# Reading a Minibinder Interface One Substitution at a Time

The target is a GNAT family N-acetyltransferase from Streptomyces, and the binder is a 70-residue minibinder.

Target sequence: MPLLDGVVEQDDPHELDLYLSNASPGNRFGTGLVAEADGQVIGFAAGAGIGLSLPGLQVSEEEIARRIALLDVIAVHPEHRRRGIGTVLRDAVLDHFRAAGHRLVMAKLAAGRPDLDPIYSRWGWTVGHTGAGLAVALGPDPVVLAEEPTTRVAWTALAPQVRVDPSMVPGALVVVGAFD

Starting binder sequence: MSKFNEFSKEEIEEILDKLQDALEKYIEYIDERRKRRGEEPISEEERIKRLESLIELILEVLESGSGQII

Folding the sequences together gives this model.
Amino acid sequence: MPLLDGVVEQDDPHELDLYLSNASPGNRFGTGLVAEADGQVIGFAAGAGIGLSLPGLQVSEEEIARRIALLDVIAVHPEHRRRGIGTVLRDAVLDHFRAAGHRLVMAKLAAGRPDLDPIYSRWGWTVGHTGAGLAVALGPDPVVLAEEPTTRVAWTALAPQVRVDPSMVPGALVVVGAFD
Amino acid sequence: MSKFNEFSKEEIEEILDKLQDALEKYIEYIDERRKRRGEEPISEEERIKRLESLIELILEVLESGSGQII
């Protein structure tokens, strides 16, 4: 049987027995998940509310972290790739973020990994251009998140009110609805 | 060739902090599950084997310079 075994009580090879790091007071909205098969770790995912301090904003750092999550890591061992394990890990991390109240999740994709774009697009995420970052409404003015020259931002909504508003700033696409 | 030098010190420390938290919770989860089944905690040898597999995966993440290795 070449199928991967999950670390679950029910022996479902695609149900991973995933471990959540809790959102304790000292560990804001974090999660760390492992996927196992046959007593071996075959995948890992980790993320948390985004750590962002923007002086002069009317939204606190803590409120930003409560609404916008960053998927820091999602990785699968080479021998186990393209068997749906990344999708299972993604689903589990997104479920955790959604339950914690996050409305938006983002990931940083390295410029040297163009192979990730079709994966994230197939997942229904929006993939931006290298170096551009993600513009998000935080009050009356947009803020650009994760503006790095060597990465692209992939993002998706976790709540139905999160959407792109092309009219907020002429010539720009701004994500609205992440904050009340 | 390792790409480890491409991460900033702050980025490496953040990754290691999240890894430490995940490793501790992972072992606790495994031991709690075995306790519910009336089993002993995993042996030190089994613990090391599982942690080595997790660390190997995370080193691949650091060497590639990408947190997205799927």

Every structure and every outcome below is computed; no laboratory affinity measurement supports any of them, so read them as predictions.

## 1. S66D

Binder residue S66 sits in the loop near the C-terminal end, where it only grazes A110 and R113 of the target. The substitution swaps its small polar side chain for a negatively charged one. How does the S66D design fare against the target compared with the running best, here the starting design?

Result: It is predicted to fare about equally, so the starting design stays. D66 does form a salt bridge with target R113, as opposite charges can. The contacts don't explain why this brings no predicted gain.

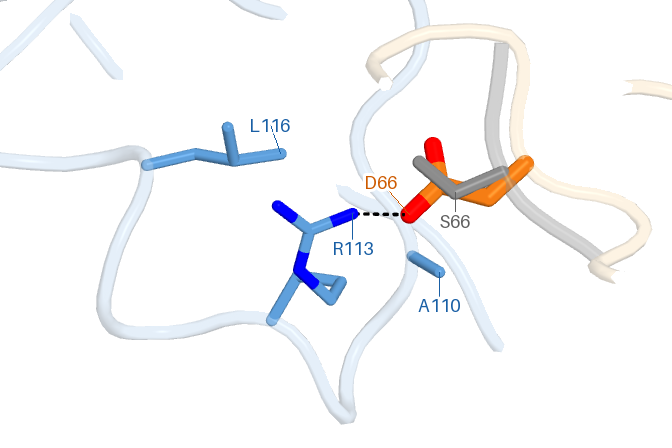
S66D, with target residues A110, R113 and L116 in blue, the old side chain in gray and the new one in orange. Here and below, any dashes link polar atoms that lie close in one sampled model; a bond that most other predictions lack is treated as absent in the text.

## 2. L19D and G67K

L19, on helix 1 of the binder, has no steady contact with the target. G67, in the C-terminal loop, has no side chain to offer, but its backbone hydrogen-bonds with the backbone of target I74. Does pairing L19D with G67K hurt the binder's binding?

Result: No, it is predicted to help, and both substitutions carry forward. K67 keeps the backbone pairing with I74, packs against V73 and forms a salt bridge with D72. Lysine's positive charge plausibly suits that acidic neighbor. D19 only brushes the target, and the whole pose shifts, so the gain can't be assigned to either substitution alone.

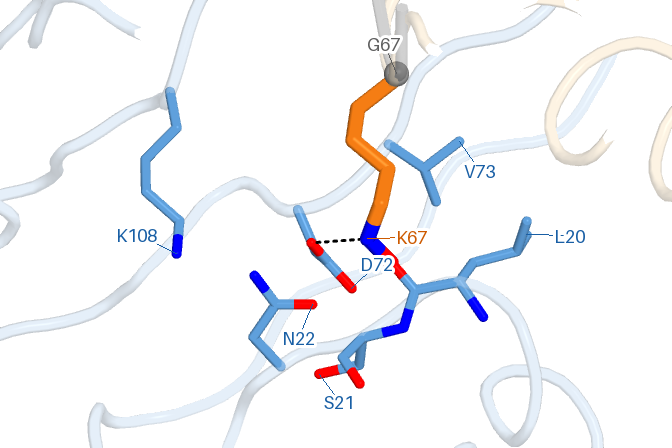
G67K, with target residues L20, S21, N22, D72, V73 and K108.

## 3. E14H and K49E

E14, on helix 1, has no steady contact with the target. K49, on helix 2, packs against target Q40. Here the first becomes histidine and the second reverses its charge. How does the pair change affinity for the target?

Result: It probably leaves it unchanged, by prediction, and the running best stays. Neither H14 nor E49 holds a steady contact. The pose shifts, with binder Y26 gaining contact with target Y19 while Y29 leaves V8. The lost Q40 contact seems to cost little in this combination.

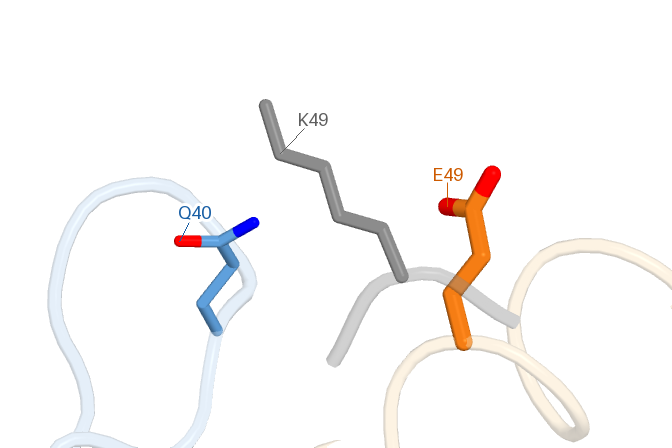
K49E, with target residue Q40.

## 4. K25N and L54F

K25, on helix 1, lies loosely near target D12. L54, on helix 2, packs against V41 and F44, a greasy part of the target. The substitutions bring in a shorter polar side chain and a larger aromatic one. How does this design fare compared with the running best?

Result: It is predicted to fare better, and both substitutions carry forward. F54 keeps V41 and F44 and adds V34, while N25 only skims S21. The broader aromatic side chain probably covers more of the hydrophobic surface, though the two substitutions were not tested apart.

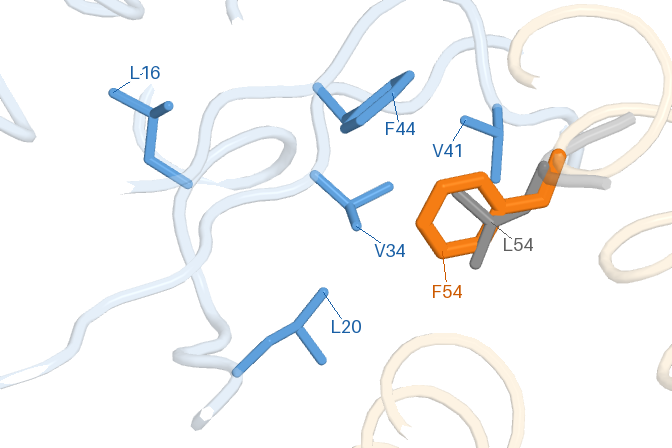
L54F, with target residues L16, L20, V34, V41 and F44.

## 5. R33S and K67E

R33, on helix 1, lies near the target's acidic D17 and E36. K67, in the loop, packs against D72 and V73, with a salt bridge to D72. One substitution removes a positive charge; the other reverses one. Does the pair hurt the binder's binding?

Result: Yes, it is predicted to hurt binding, so neither is kept. S33 has no steady contact. E67 still packs on V73 and pairs with the I74 backbone, but its negative charge now sits close to D72, where like charges should repel. The pose also shifts, and the two effects can't be separated.

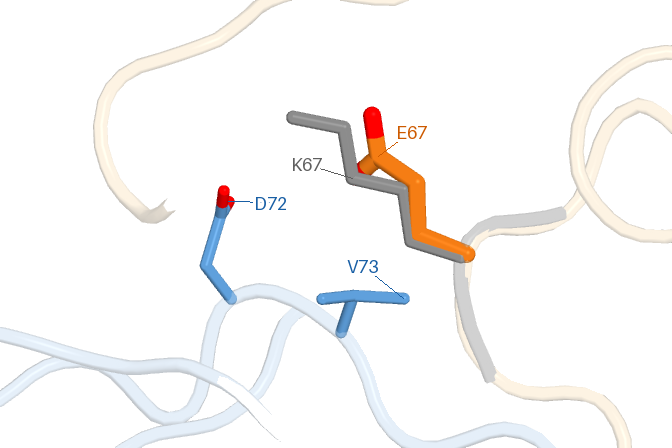
K67E, with target residues D72 and V73.

## 6. I69N

I69 sits in the C-terminal loop. Its backbone pairs with the backbones of target I74 and V76, and it packs against A75. The substitution trades a greasy side chain for a polar one. How does I69N change affinity for the target?

Result: It probably raises it, by prediction, and N69 carries forward. The backbone pairing and the A75 contact survive, and N69 adds hydrogen bonds to R81 and R113. A polar side chain likely suits these two charged neighbors better than isoleucine did. Binder Q68 gives up some contacts, including packing on L116.

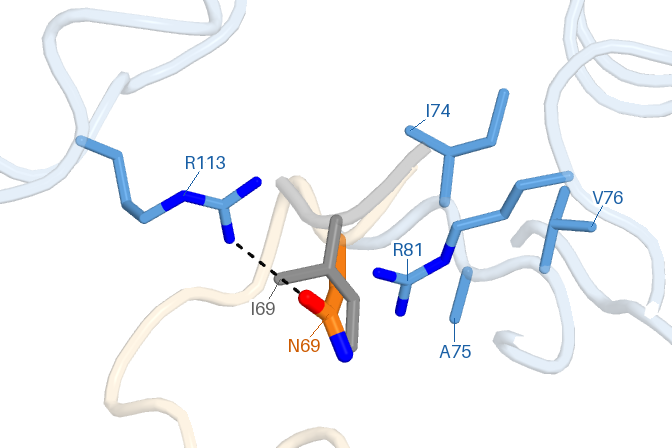
I69N, with target residues I74, A75, V76, R81 and R113.

## 7. N25H and F54I

In the running best, N25 on helix 1 makes no steady contact, while F54 on helix 2 packs against target V34, V41 and F44. The substitutions put a histidine at the first position and a smaller, branched hydrophobic residue at the second. How does this design fare compared with the running best?

Result: It is predicted to fare far worse, and neither substitution is kept. I54 packs only on V41, and H25 finds no steady contact. The loss of aromatic surface at position 54 is a likely contributor, but the pose shifts and the substitutions came together.

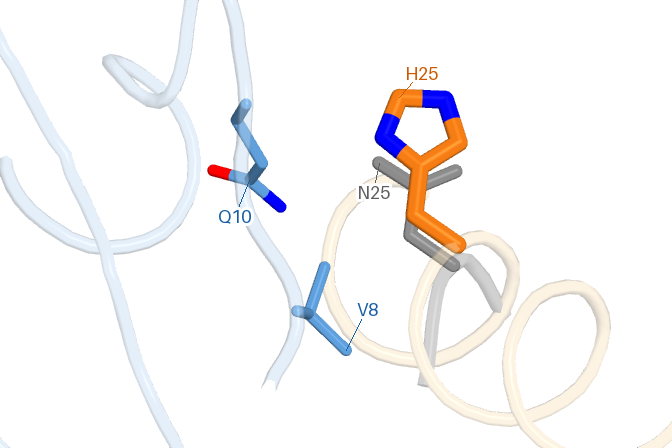
N25H, with the old binder laid onto the new pose and target residues V8 and Q10.

## 8. K67Q and N69R

Both positions lie in the C-terminal loop. K67 forms its salt bridge with target D72 and packs on V73; N69 hydrogen-bonds with R81 and R113. The substitutions remove one positive charge and add another two residues along. Does the pair hurt the binder's binding?

Result: Yes, it is predicted to hurt binding badly, and the running best stays. The model gives no trustworthy placement for this design, so its new contacts can't be read. One guess is charge: Q67 can't form a salt bridge with D72, and R69 would bring positive charge toward two arginines.

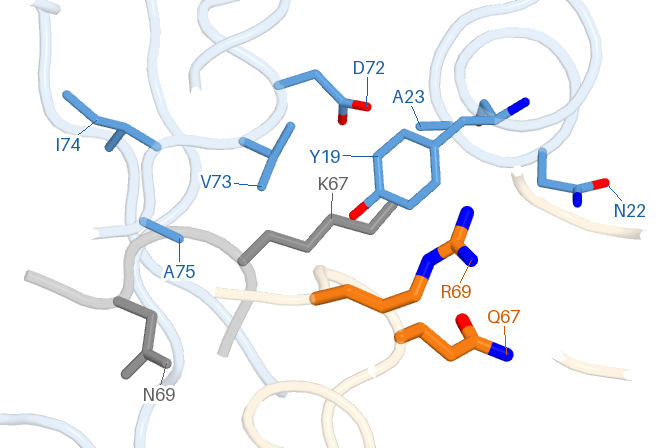
N69R and K67Q, with the variant laid onto the earlier design's pose and target residues Y19, N22, A23, D72, V73, I74 and A75.

## 9. E56G

E56, on helix 2, just skims target H77. Glycine removes the side chain altogether. How does E56G change affinity for the target?

Result: It probably leaves it unchanged, by prediction, so E56 stays. G56 has no steady contact with the target, and since E56 had so little to lose, a flat outcome makes sense.

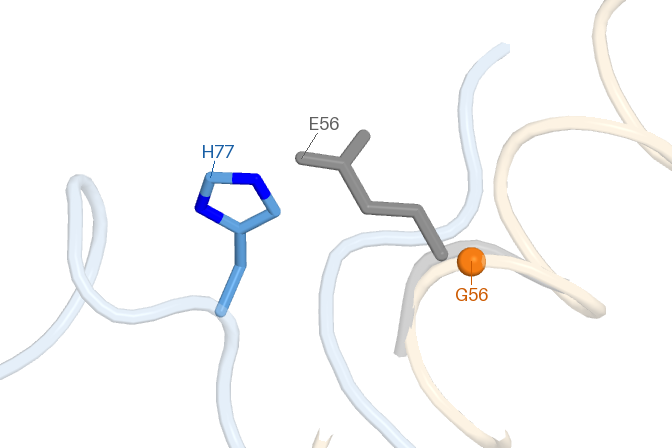
E56G, with target residue H77.

## 10. I30V

I30, on helix 1, sits at the margin of the interface, only just reaching target E36. Valine is slightly smaller and equally greasy. How does the I30V design fare compared with the running best?

Result: It is predicted to fare better, and V30 carries forward. V30 touches E36 as lightly as isoleucine did. Elsewhere, binder F54 picks up packing on target L4, but the contacts don't really explain the gain.

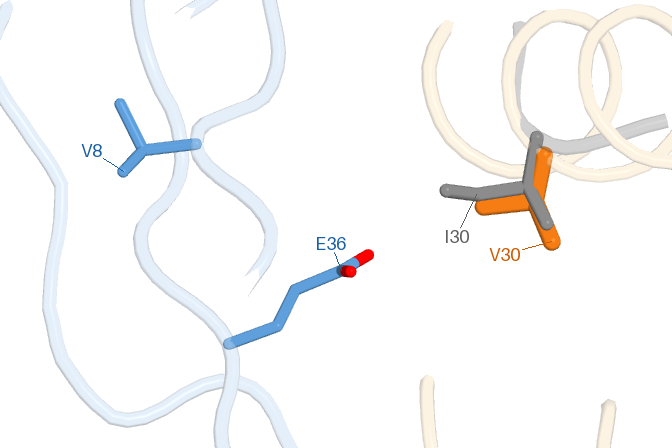
I30V, with target residues V8 and E36.

## 11. D21I, R50L and I58M

D21, on helix 1, barely reaches target L3. On helix 2, R50 forms a salt bridge with E36 and packs on G39, while I58 packs on F44. All three positions receive uncharged, hydrophobic side chains. Does this trio hurt the binder's binding?

Result: No, it is predicted to help, and all three carry forward. I21 now packs on A23 and P25, L50 on Q40, and M58 still on F44. The pose shifts, bringing binder D19 and A22 against F44. Added hydrophobic contact may outweigh the lost salt bridge, but no single substitution can claim the gain.

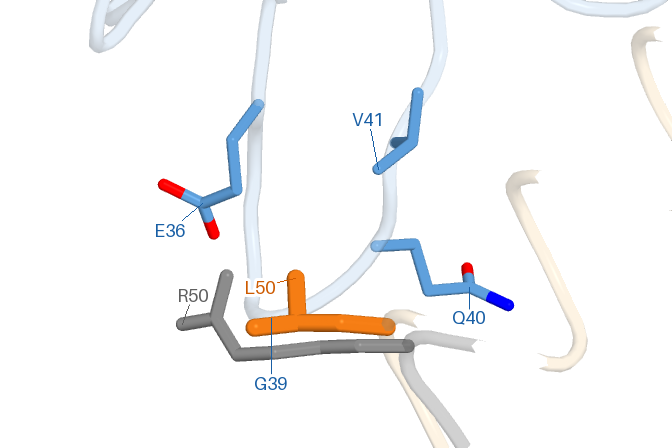
R50L, with target residues E36, G39, Q40 and V41.

## 12. E56D

E56, still grazing target H77 from helix 2, becomes aspartate: the same charge on a shorter side chain. How does E56D change affinity for the target?

Result: It probably leaves it unchanged, by prediction, and E56 stays. D56 has no steady contact. As with glycine at this position, there was little contact to lose.

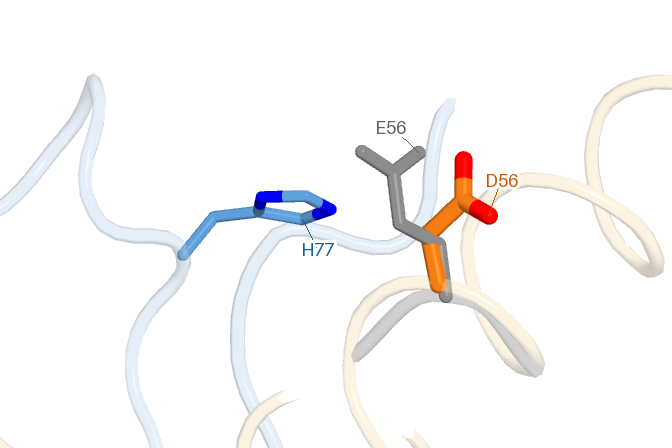
E56D, with target residue H77.

## 13. Y29L, S53Y and E60W

Y29, on helix 1, packs on target Y19. On helix 2, S53 packs on Q40 and V41 and hydrogen-bonds to the backbone of V41, while E60 packs on P78. How does the design with all three replaced fare compared with the running best?

Result: It is predicted to fare far worse, and none is kept. L29 holds Y19 and adds D5, and W60 adds R81, yet Y53 loses the hydrogen bond to V41. Binder N25 and Y26 also lose hydrogen bonds, to S21 and D17. Those polar losses may matter, but the culprit can't be singled out.

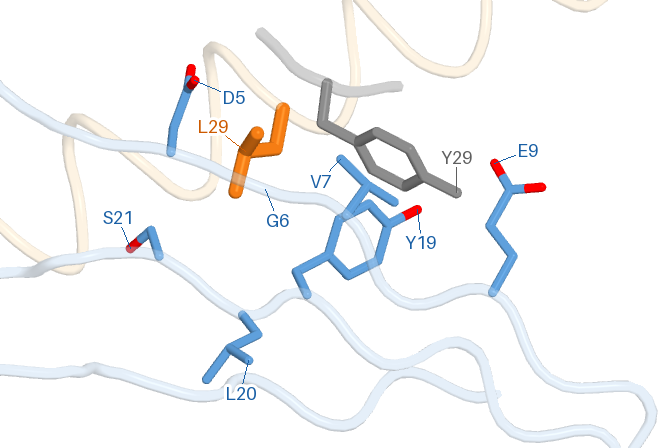
Y29L, with target residues D5, G6, V7, E9, Y19, L20 and S21.

## 14. L57I

L57, in the middle of helix 2, packs against target G43, F44, A75, V76 and H77. Isoleucine is the same size and just as greasy, but shaped differently. Does L57I hurt the binder's binding?

Result: No, binding is predicted to be essentially unchanged, and L57 stays. I57 gives up F44 and V76 but picks up V41 and I42. One hydrophobic side chain likely stands in for another here.

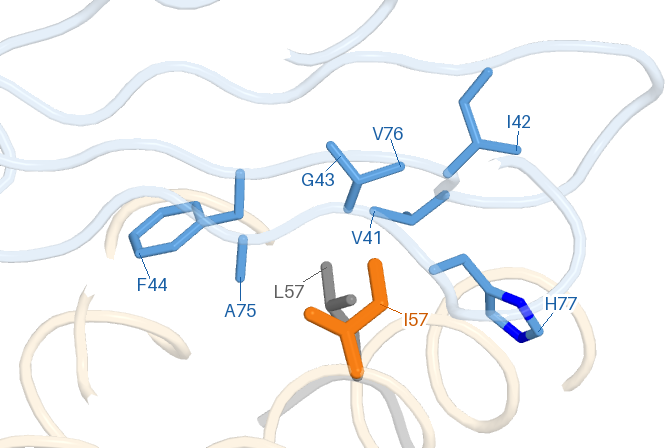
L57I, with target residues V41, I42, G43, F44, A75, V76 and H77.

## 15. Y29A

Y29 again, this time alone: its aromatic ring packs on target Y19, and alanine cuts it back to a stub. How does Y29A change affinity for the target?

Result: It probably lowers it, by prediction, and Y29 stays. A29 only brushes D5. Binder N25 also loses its hydrogen bond to S21, and I70 its packing on Y120. Losing the large aromatic surface is the likeliest reason.

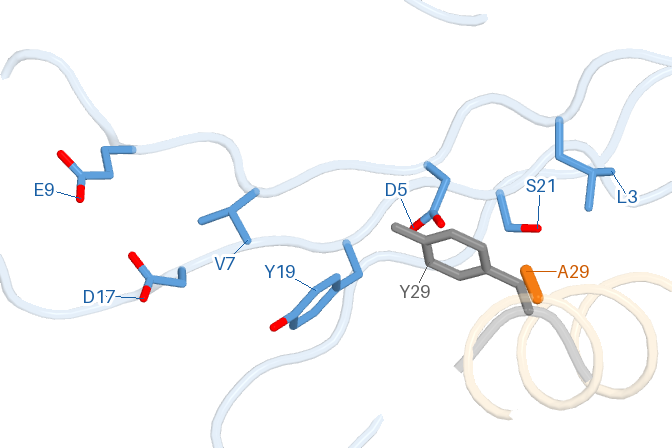
Y29A, with target residues L3, D5, V7, E9, D17, Y19 and S21.

## The overall best

The best design is the one from trial 11, predicted to bind far better than the start. It carries L19D, D21I, K25N, I30V, R50L, L54F, I58M, G67K and I69N.

Final binder sequence: MSKFNEFSKEEIEEILDKDQIALENYIEYVDERRKRRGEEPISEEERIKLLESFIELMLEVLESGSKQNI

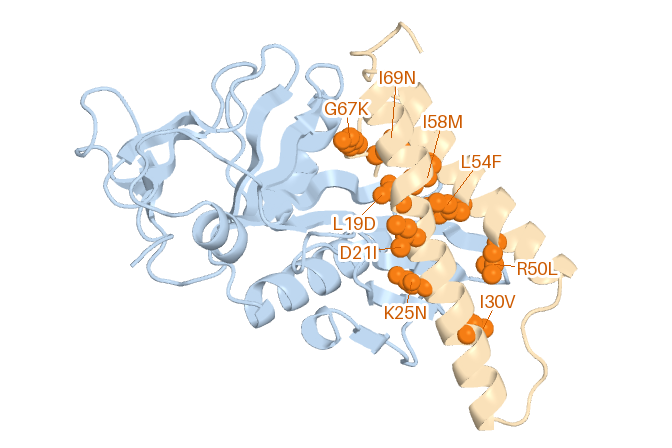
The whole final complex, with the target in pale blue, the binder in pale orange and the side chains that differ from the start as orange spheres.

## What this target wants from a binder

The predictions favor a greasy face on helix 2, set against target V41, F44, A75 and V76. Position 57 accepts leucine or isoleucine. Position 54 seems to prefer phenylalanine, though each test there came with a change at position 25.

On helix 1, the predictions favor keeping the aromatic Y29 against target Y19; cutting it to alanine is predicted to cost binding on its own.

In the C-terminal loop, the backbone pairing with target I74 and V76 is worth preserving. Position 69 favors a small polar side chain near R81 and R113, the clearest single gain with a visible rationale. Position 67 seems to want a positive charge beside D72: both designs that removed it are predicted to be worse, though each carried a second change.

What to avoid, then, is negative charge beside D72, probably extra positive charge near R81 and R113, and loss of aromatic surface at position 29. Position 56 matters little, and a new salt bridge is no guarantee of a gain, as S66D shows.